Nanobody substitutions against a bacterial PC4 domain protein

A loop methionine of the target sat at the centre of this site, touched by both CDR2 and CDR3 of the starting nanobody. The target was a transcriptional coactivator p15 (PC4) C-terminal domain-containing protein from Eubacteriales. All structures, and all verdicts on whether binding rose, fell or held, came from computation rather than experiment.

Target sequence: MADIKFLITQELGVLGEGSKGWQKEINLISWNDRKAKLDIRDWGPEHERMGKGVTLSKAEAKELKHLLQDLDLDAMDIG

Starting nanobody: QVQLQESGGGLVQAGGSLRVSCAASGRTSDIAVYAWFRQAPGKEREFLAAMIFEEFTNYGDSVRGRFTISRDYAKNSVDLQLDGLRPEDTAVYYCAADPFVSRRGSDSGFDYWGQGTQVTVSS

In silico complex, binder last:
């Protein structure tokens, strides 16, 4: 079957809500029984479906945290 | 609005190899999964391989170790290398794609399908 084994080992939060029960989430996910990584993607209701997203290693997540802490999002021209 | 076109099928002798390619065009940036299936006359469509999020691969039990799915970014294609071919591998090979991955795998099917490419393996 065209499926992938995954386990959300820790639910970290919802970044935003979309339509029809979809949410953009940040979680720790183990893909194919591998060590869990930080993951940001859209999820359907009850986590039955998922869209394309990004997975971050520990090192990438640390650098992202560092970069975001230095941003003044209110001063930036973003939506 | 994704179009898929398979190529690379043909006639090959048992023990031989072929590479089939799935060229994707249209709005492909949102595609979460590409998969290969095959169907022989009188049989149900069989799952062969999938590439999920351009990274994770899995294979059907009958082809594990013989077939390899890969991404060719230059051709914007998802290829299936068919090694150690046997007469029972004779079938039409189909590429499929979907913007979402279902927890149950085959639950919702695939949104996009190619027309198929014939692979014939002679003894």
């Amino acid at each position: 079957m065209a499926d992938i084994k995954f386990l959300i080992t820790q639910e970290l939060g919802v970044l935003g809500e979309g339509s029809k029960g979809w949410q953009k989430e940040i979680n720790l996910i183990s893909w194919n029984d591998r060590k869990a990584k930080l993951d940001i993607r859209d999820w359907g209701p009850e986590h039955e479906r998922m869209g394309k997203g990004v997975t971050l290693s520990k090192a990438e997540a640390k650098e992202l945290k560092h970069l975001l802490q230095d941003l003044d999002l209110d001063a930036m021209d973003i939506g | 609005q994704v179009q898929l076109q398979e190529s690379g099928g043909g006639l090959v002798q048992a023990g031989g190899s072929l590479r089939v390619s799935c060229a994707a065009s249209g709005r492909t940036s949102d595609i979460a999964v590409y998969a290969w299936f095959r169907q022989a006359p009188g049989k149900e469509r069989e799952f062969l391989a999938a590439m999920i999020f351009e990274e994770f691969t899995n294979y059907g039990d009958s082809v594990r170790g013989r077939f390899t799915i890969s991404r060719d970014y230059a051709k914007n294609s998802v290829d299936l290398q068919l090694d150690g071919l046997r007469p029972e591998d004779t079938a039409v090979y189909y590429c499929a794609a979907d913007p979402f991955v279902s927890r149950r795998g085959s639950d919702s099917g695939f949104d996009y399908w190619g027309q198929g490419t014939q692979v014939t393996v002679s003894s």

Numbering is sequential along each chain, not an antibody scheme. Substitutions were always in the binder, and each mutant was compared with the parent sequence, the best design up to that point.

1. Phe56→Leu, Phe100→Leu and Val101→Thr changed both loops. In CDR2, Phe56 had rested against target Ile4 and Trp31. In CDR3, Phe100 had met target Trp22, Arg49 and Met50, and Val101 had lain against Met50 with a backbone hydrogen bond. Computed binding went down sharply, and no reliable pose emerged. Losing both rings may have removed too much nonpolar surface.

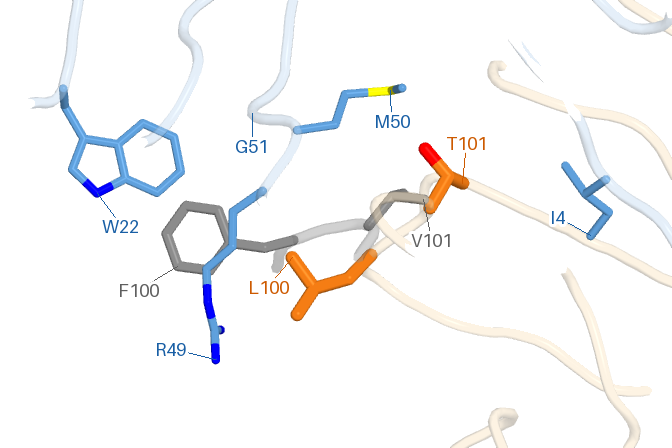
Phe100→Leu and Val101→Thr near target Trp22, Arg49 and Met50, with old side chains gray, new ones orange and target residues blue. Each close-up shows one of several predicted models, with close polar atoms joined by dashes; only those that persist from model to model count as bonds in the text.

2. Ser29→Gly, Phe53→Pro and Ser102→Arg came next. Ser29 had grazed target Lys52, and Ser102 target Glu48 and Arg49, whereas Phe53 had nestled among target Trp31, Arg41, Met50, Gly51 and Lys52. The mutant was predicted to bind far more weakly and could not be placed with confidence. Proline, which cannot fill a phenyl ring's space and constrains the backbone, was the likeliest culprit.

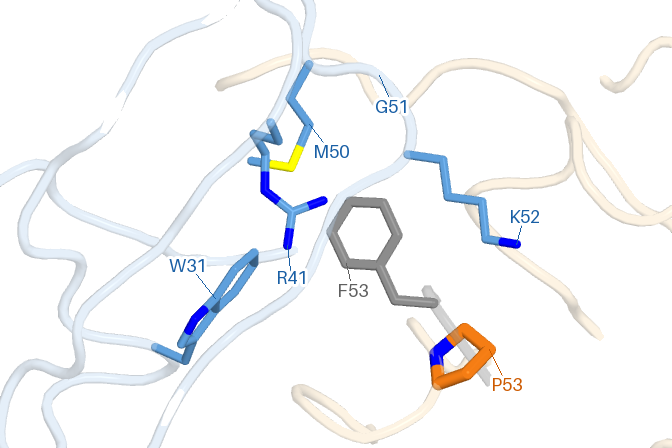
Phe53→Pro among target Trp31, Arg41, Met50 and Lys52.

3. Phe53→Tyr and Phe100→Trp enlarged the rings on either side of target Met50, while Phe110→Asp replaced a CDR3 ring touching target Ala2. Computed binding fell steeply, again without a dependable pose. The larger rings may not have fitted, or the new charge may have disturbed the base of CDR3.

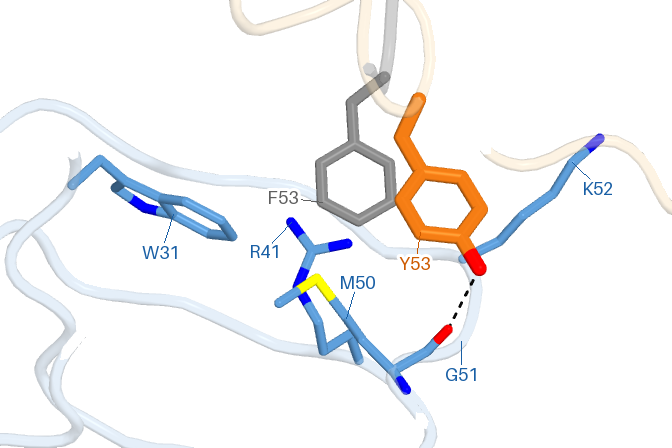
Phe53→Tyr among target Trp31, Arg41, Met50 and Lys52.

4. Glu54→Asp, Glu55→Arg and Arg103→Thr were combined. Glu54 had formed a salt bridge with target Lys52, and Glu55 had no steady partner. Arg103 had leaned on target Phe6 and Glu48, pairing backbones with the latter. Computed binding went up, and this became the parent sequence. Asp54 kept the salt bridge, and binder Arg55 hydrogen-bonded to target Thr55. Thr103 retained the old contacts, reached target Met50 and added hydrogen bonds to the backbone of target His47 and Glu48. Either set of new polar contacts could have helped.

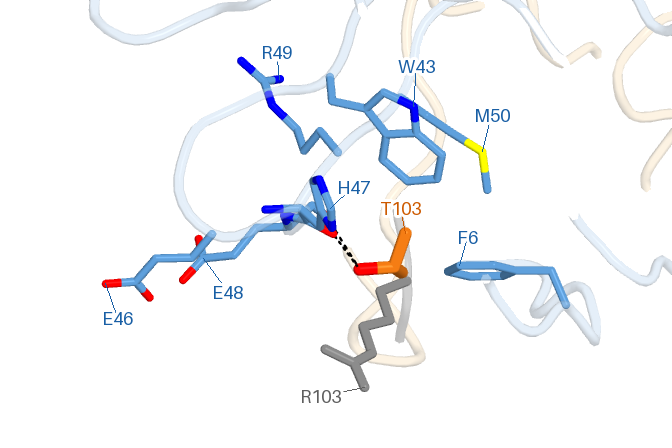
Arg103→Thr beside target Phe6, His47, Glu48 and Met50.

5. Arg55→Tyr replaced the partner of target Thr55, and Val101→Thr altered the residue backbone-bonded to target Met50. The pair was predicted to weaken binding greatly. Thr101 kept that bond and lay against Met50, but Tyr55 found no lasting contact, and binder Phe47 and Phe53 lost target Ala2 and Arg41, respectively. These losses apparently outweighed new bonds from binder Asp98 and Phe100 to target Arg49.

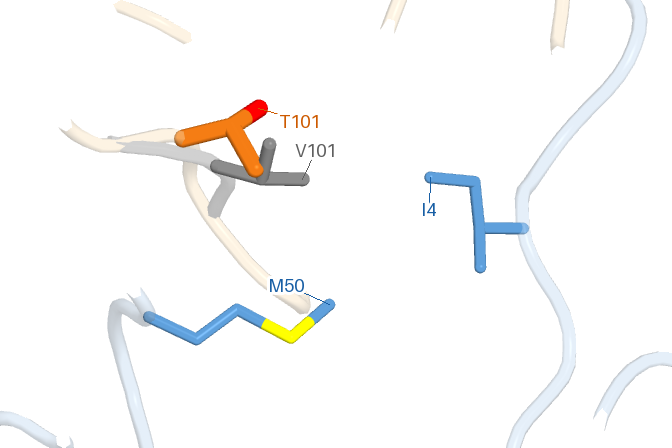
Val101→Thr near target Ile4 and Met50.

6. Ile52→Thr changed a CDR2 residue resting on target Ile4, and Thr103→Leu changed the one bonded to the backbone of target His47 and Glu48. Computed binding dropped far below that of the parent sequence, leaving no trustworthy pose. Plausibly, a nonpolar contact had become too polar while a polar one lost its hydroxyl.

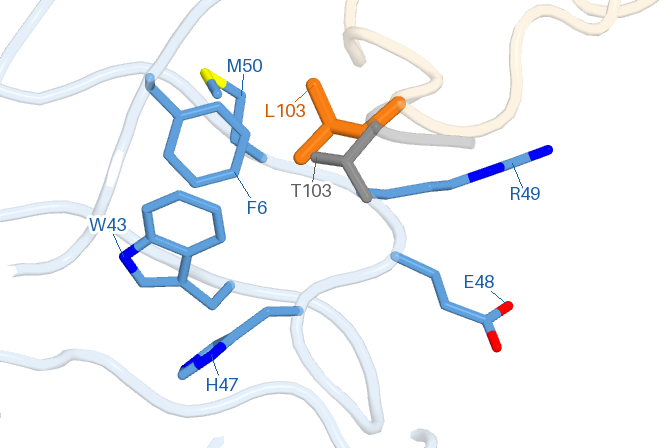
Thr103→Leu near target Phe6, His47, Glu48 and Met50.

7. Ile31→Val in CDR1 and Pro99→Thr in CDR3 lay at the fringe, where Ile31 had brushed target Lys52 and Pro99 had brushed target Met50, Gly51 and Lys52. They were predicted to strengthen binding, and both were carried forward. The new residues remained just as peripheral, and binder Phe100 lost touch with target Trp22 and Gly51, so the contacts did not explain the gain.

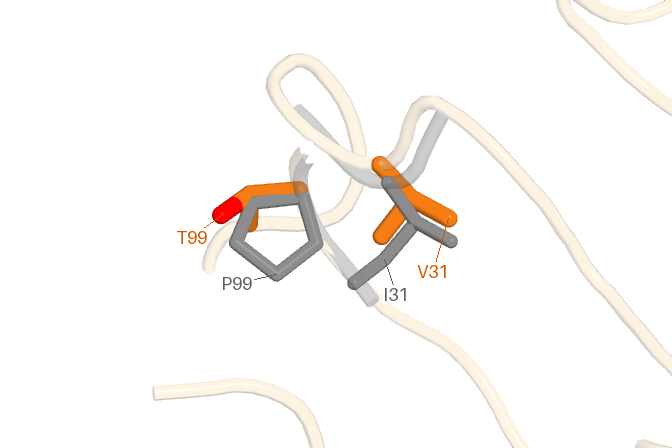
Pro99→Thr and Ile31→Val, with no target residue close enough to be drawn.

8. Asn58→Ser, Val101→Tyr and Ser106→Val followed. Asn58 had hydrogen-bonded to target Met1 and Asp3, Val101 had offered only its backbone bond to target Met50, and Ser106 had no steady contact. Computed binding rose, making this the parent sequence. Tyr101 kept the backbone bond, spread across target Asp3, Ile4 and Met50, and hydrogen-bonded to the Ile4 backbone. Ser58 settled against target Ala2, and Val106 skimmed target Met1. Binder Ala32 gained target Lys52 and Phe100 regained target Trp22, although Thr103 and Arg104 lost some packing. Tyrosine's reach was the likeliest benefit, but it was not tested alone.

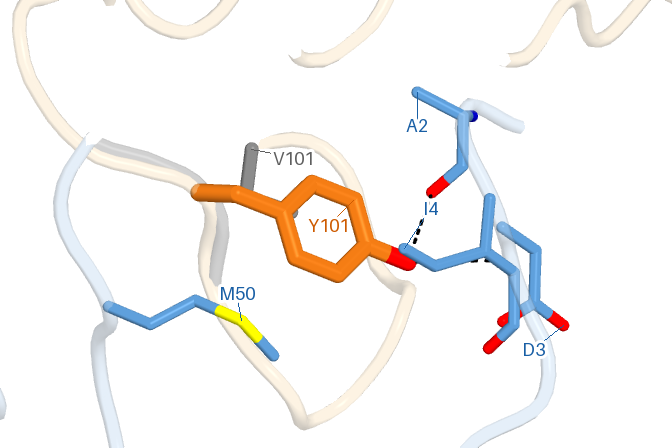
Val101→Tyr beside target Asp3, Ile4 and Met50.

9. Phe100→Tyr, Tyr101→Val and Thr103→Val reworked CDR3. Phe100 had touched target Trp22 and Arg49, Tyr101 had spanned target Asp3, Ile4 and Met50, and Thr103 had met target Phe6 and Glu48. Predicted binding was much weaker. Tyr100 traded Arg49 for Met50. Both valines kept their backbone pairing, but Val101 could not reach Asp3 or Ile4, and Val103 lacked threonine's additional bond to Glu48. Binder Arg55 also released target Thr55. Backbone pairing alone seemed insufficient.

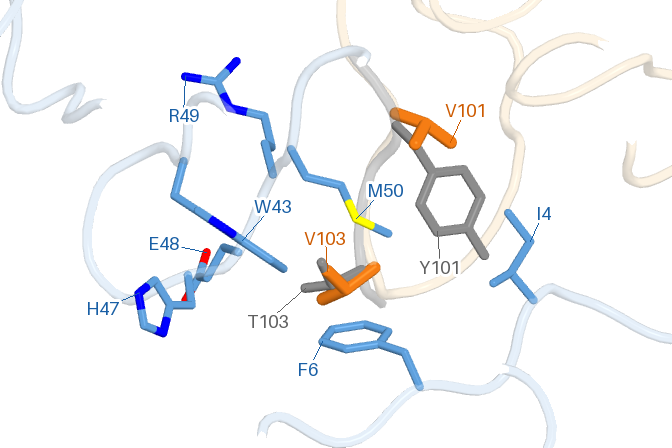
Thr103→Val and Tyr101→Val near target Ile4, Phe6, Glu48 and Met50.

10. Ala50→Val, Phe56→Met and Ser58→Asp were all in CDR2. Ala50 had no steady contact, Phe56 had covered target Ile4 and Trp31, and Ser58 had touched target Ala2. Computed binding went down. Val50 grazed Ala2, Asp58 bonded to its backbone, and binder Phe37 and Val106 met target Met1. However, Met56 lost Trp31, perhaps for want of a flat ring, and binder Ala32, Phe53 and Arg55 lost target Lys52, Arg41 and Thr55, respectively.

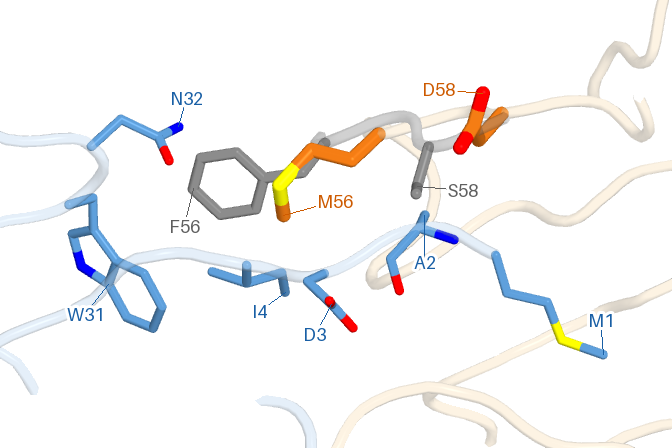
Ser58→Asp and Phe56→Met near target Ala2, Ile4 and Trp31.

11. Asp30→Glu, Ser58→Ala and Phe100→Asp replaced residues that had, respectively, skimmed target Lys52, touched target Ala2, and lain against target Trp22 and Arg49. Together they were predicted to weaken binding. Glu30 made no steady contact, Ala58 shifted to target Asp3, and binder Phe53 lost target Arg41. Asp100 kept both neighbours and, like binder Asp98, formed a salt bridge with Arg49. Charge pairing may have been poor compensation for a ring beside tryptophan.

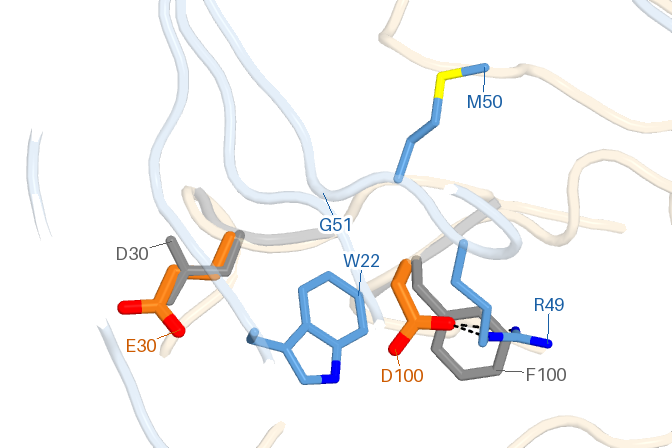
Phe100→Asp and Asp30→Glu, with target Trp22, Arg49 and Met50.

12. Phe100→Tyr and Tyr101→Val returned, now with Asp107→Thr. The rings had covered target Trp22 and Arg49, and target Asp3, Ile4 and Met50, while Asp107 had no steady partner. A large fall in computed binding followed. Tyr100 held only Trp22 and Val101 only its backbone bond, although Thr107 reached target Met1 and Thr103 regained Met50. Since Thr103 was unchanged here, the substitutions shared with mutant 9 probably drove both losses.

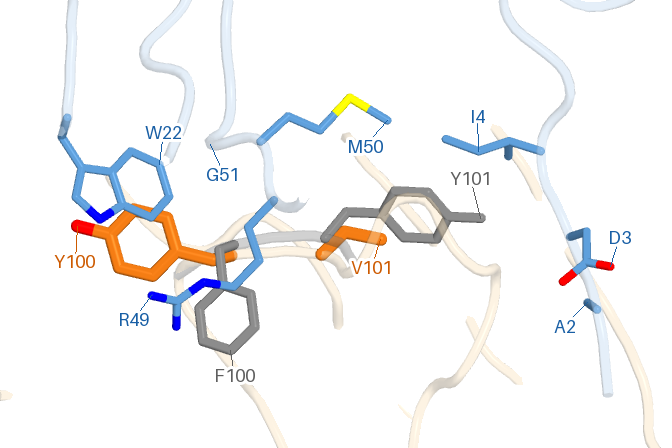
Tyr101→Val and Phe100→Tyr near target Ile4, Trp22, Arg49 and Met50.

13. Ala32→Ser, Phe53→Ala and Asp54→Thr all changed neighbours of target Lys52. Ala32 had rested against it, Asp54 had paired with its charge, and Phe53 had also touched target Ile4, Trp31, Arg41 and Met50. Computed binding went down drastically, with no credible pose. Removing the ring and the salt bridge together probably left CDR2 little to hold.

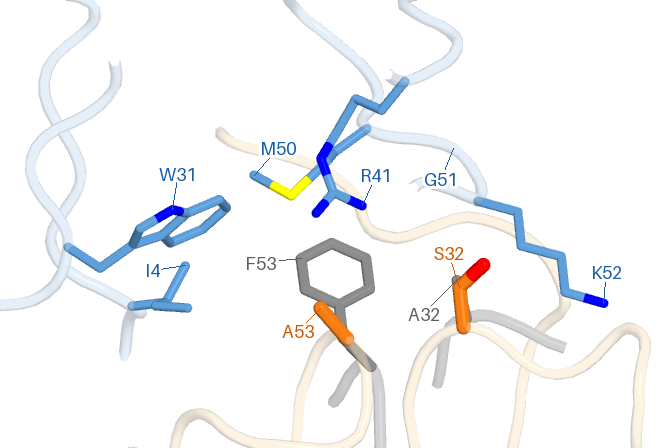
Phe53→Ala and Ala32→Ser near target Trp31, Arg41, Met50 and Lys52.

14. Ala50→Tyr, Arg55→Leu and Thr103→Tyr replaced, in order, a residue without steady contact, the partner of target Thr55, and the neighbour of target Phe6 and Glu48. The set was predicted to weaken binding severely, and its placement was uncertain. The tyrosines may have crowded spaces suited to small residues, while leucine could not supply arginine's hydrogen bond.

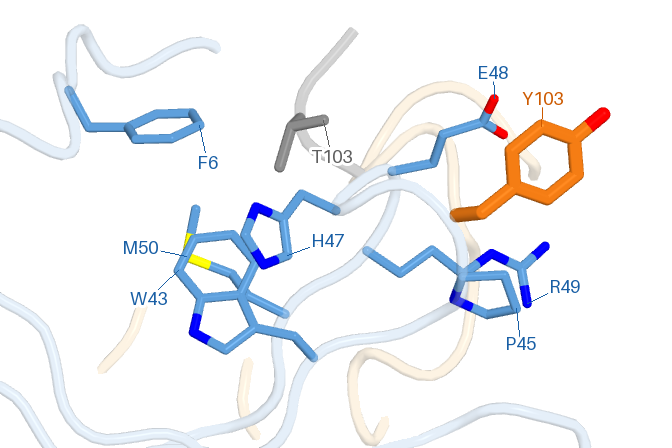
Thr103→Tyr, with the mutant laid onto the earlier design's pose, near target Phe6, His47 and Glu48.

15. Ile52→Tyr changed a contact with target Ile4, and Phe100→Tyr a contact with target Trp22 and Arg49. Computed binding was far lower. Tyr52 still met Ile4, but Tyr100 lost Trp22, binder Phe53 lost target Arg41, and binder Tyr101 lost its bond to the Ile4 backbone. Added bulk may have displaced these neighbours.

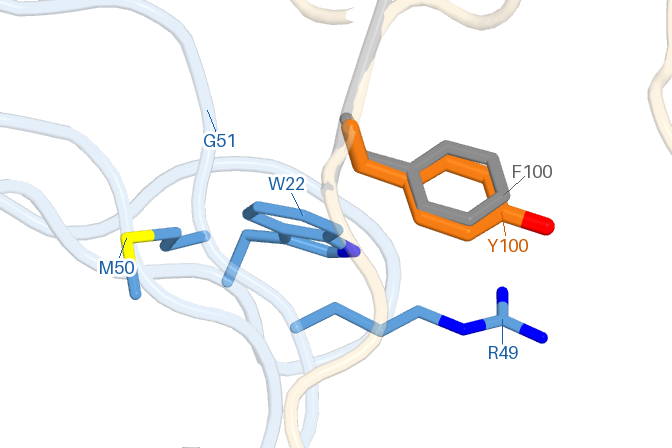
Phe100→Tyr near target Trp22, Arg49 and Met50.

16. Phe56→Trp enlarged the ring against target Ile4 and Trp31, and Asp107→Trp changed a position without steady contact. The prediction was weaker binding. Trp56 kept both partners and Trp107 found none. Binder Phe53 lost target Trp31 and Arg41 while gaining Gly51, and binder Ser29 bonded to target Lys52 as Ala32 left it. The larger ring at 56 may have nudged Phe53 aside.

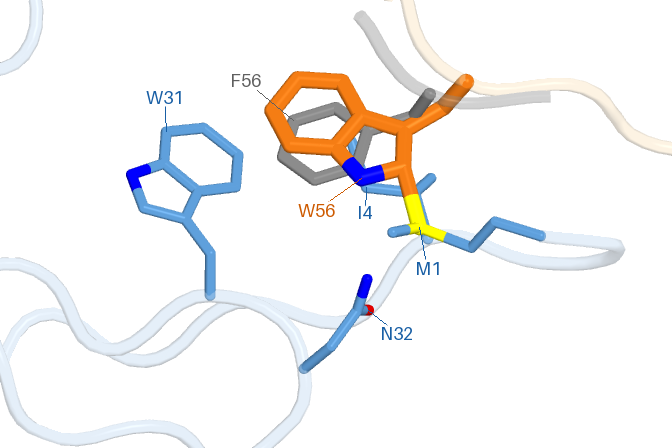
Phe56→Trp beside target Ile4 and Trp31.

The best design was mutant 8, with a confidently modelled interface and far stronger predicted binding than the start. It carried Ile31→Val, Glu54→Asp, Glu55→Arg, Asn58→Ser, Pro99→Thr, Val101→Tyr, Arg103→Thr and Ser106→Val.

Final nanobody: QVQLQESGGGLVQAGGSLRVSCAASGRTSDVAVYAWFRQAPGKEREFLAAMIFDRFTSYGDSVRGRFTISRDYAKNSVDLQLDGLRPEDTAVYYCAADTFYSTRGVDSGFDYWGQGTQVTVSS

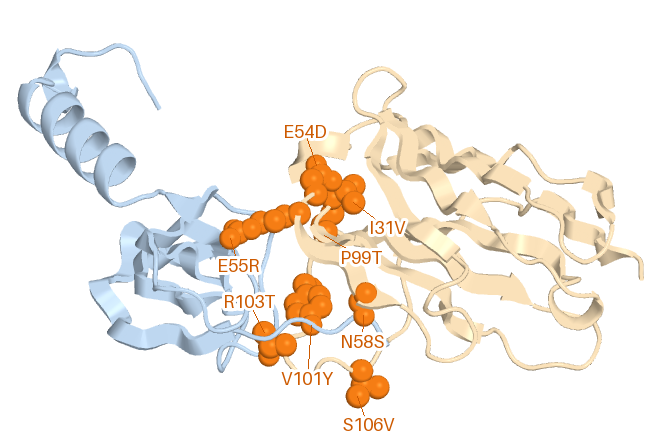
The whole final complex, with the target pale blue, the binder pale orange and side chains that differ from the start as orange spheres.

No substitution was tested alone, so these preferences remain inferences. In CDR2, the predictions favored phenylalanine at 53, among target Trp31, Arg41, Met50 and Lys52, with Ile52 and Phe56 covering target Ile4. Every mutant reported to lose the contact between Phe53 and target Arg41 had lower computed binding. Beside this nonpolar core, they favored an acid at 54 for target Lys52 and arginine at 55 for target Thr55.

In CDR3, they favored phenylalanine at 100 against target Trp22 and Arg49, tyrosine at 101 bridging target Ile4 and Met50, and a small hydroxyl-bearing threonine at 103 beside target Phe6 and Glu48. Binder residues 101 and 103 paired backbones with target Met50 and Glu48, and Arg104 added a salt bridge to Glu48.

The predictions argued against shrinking or enlarging the phenylalanines at 53, 56 and 100, even to tyrosine at 53 or 100, and against bulky residues at 103. New contacts with target Met1 or salt bridges to target Arg49 did not rescue mutants that gave up contacts in the aromatic core.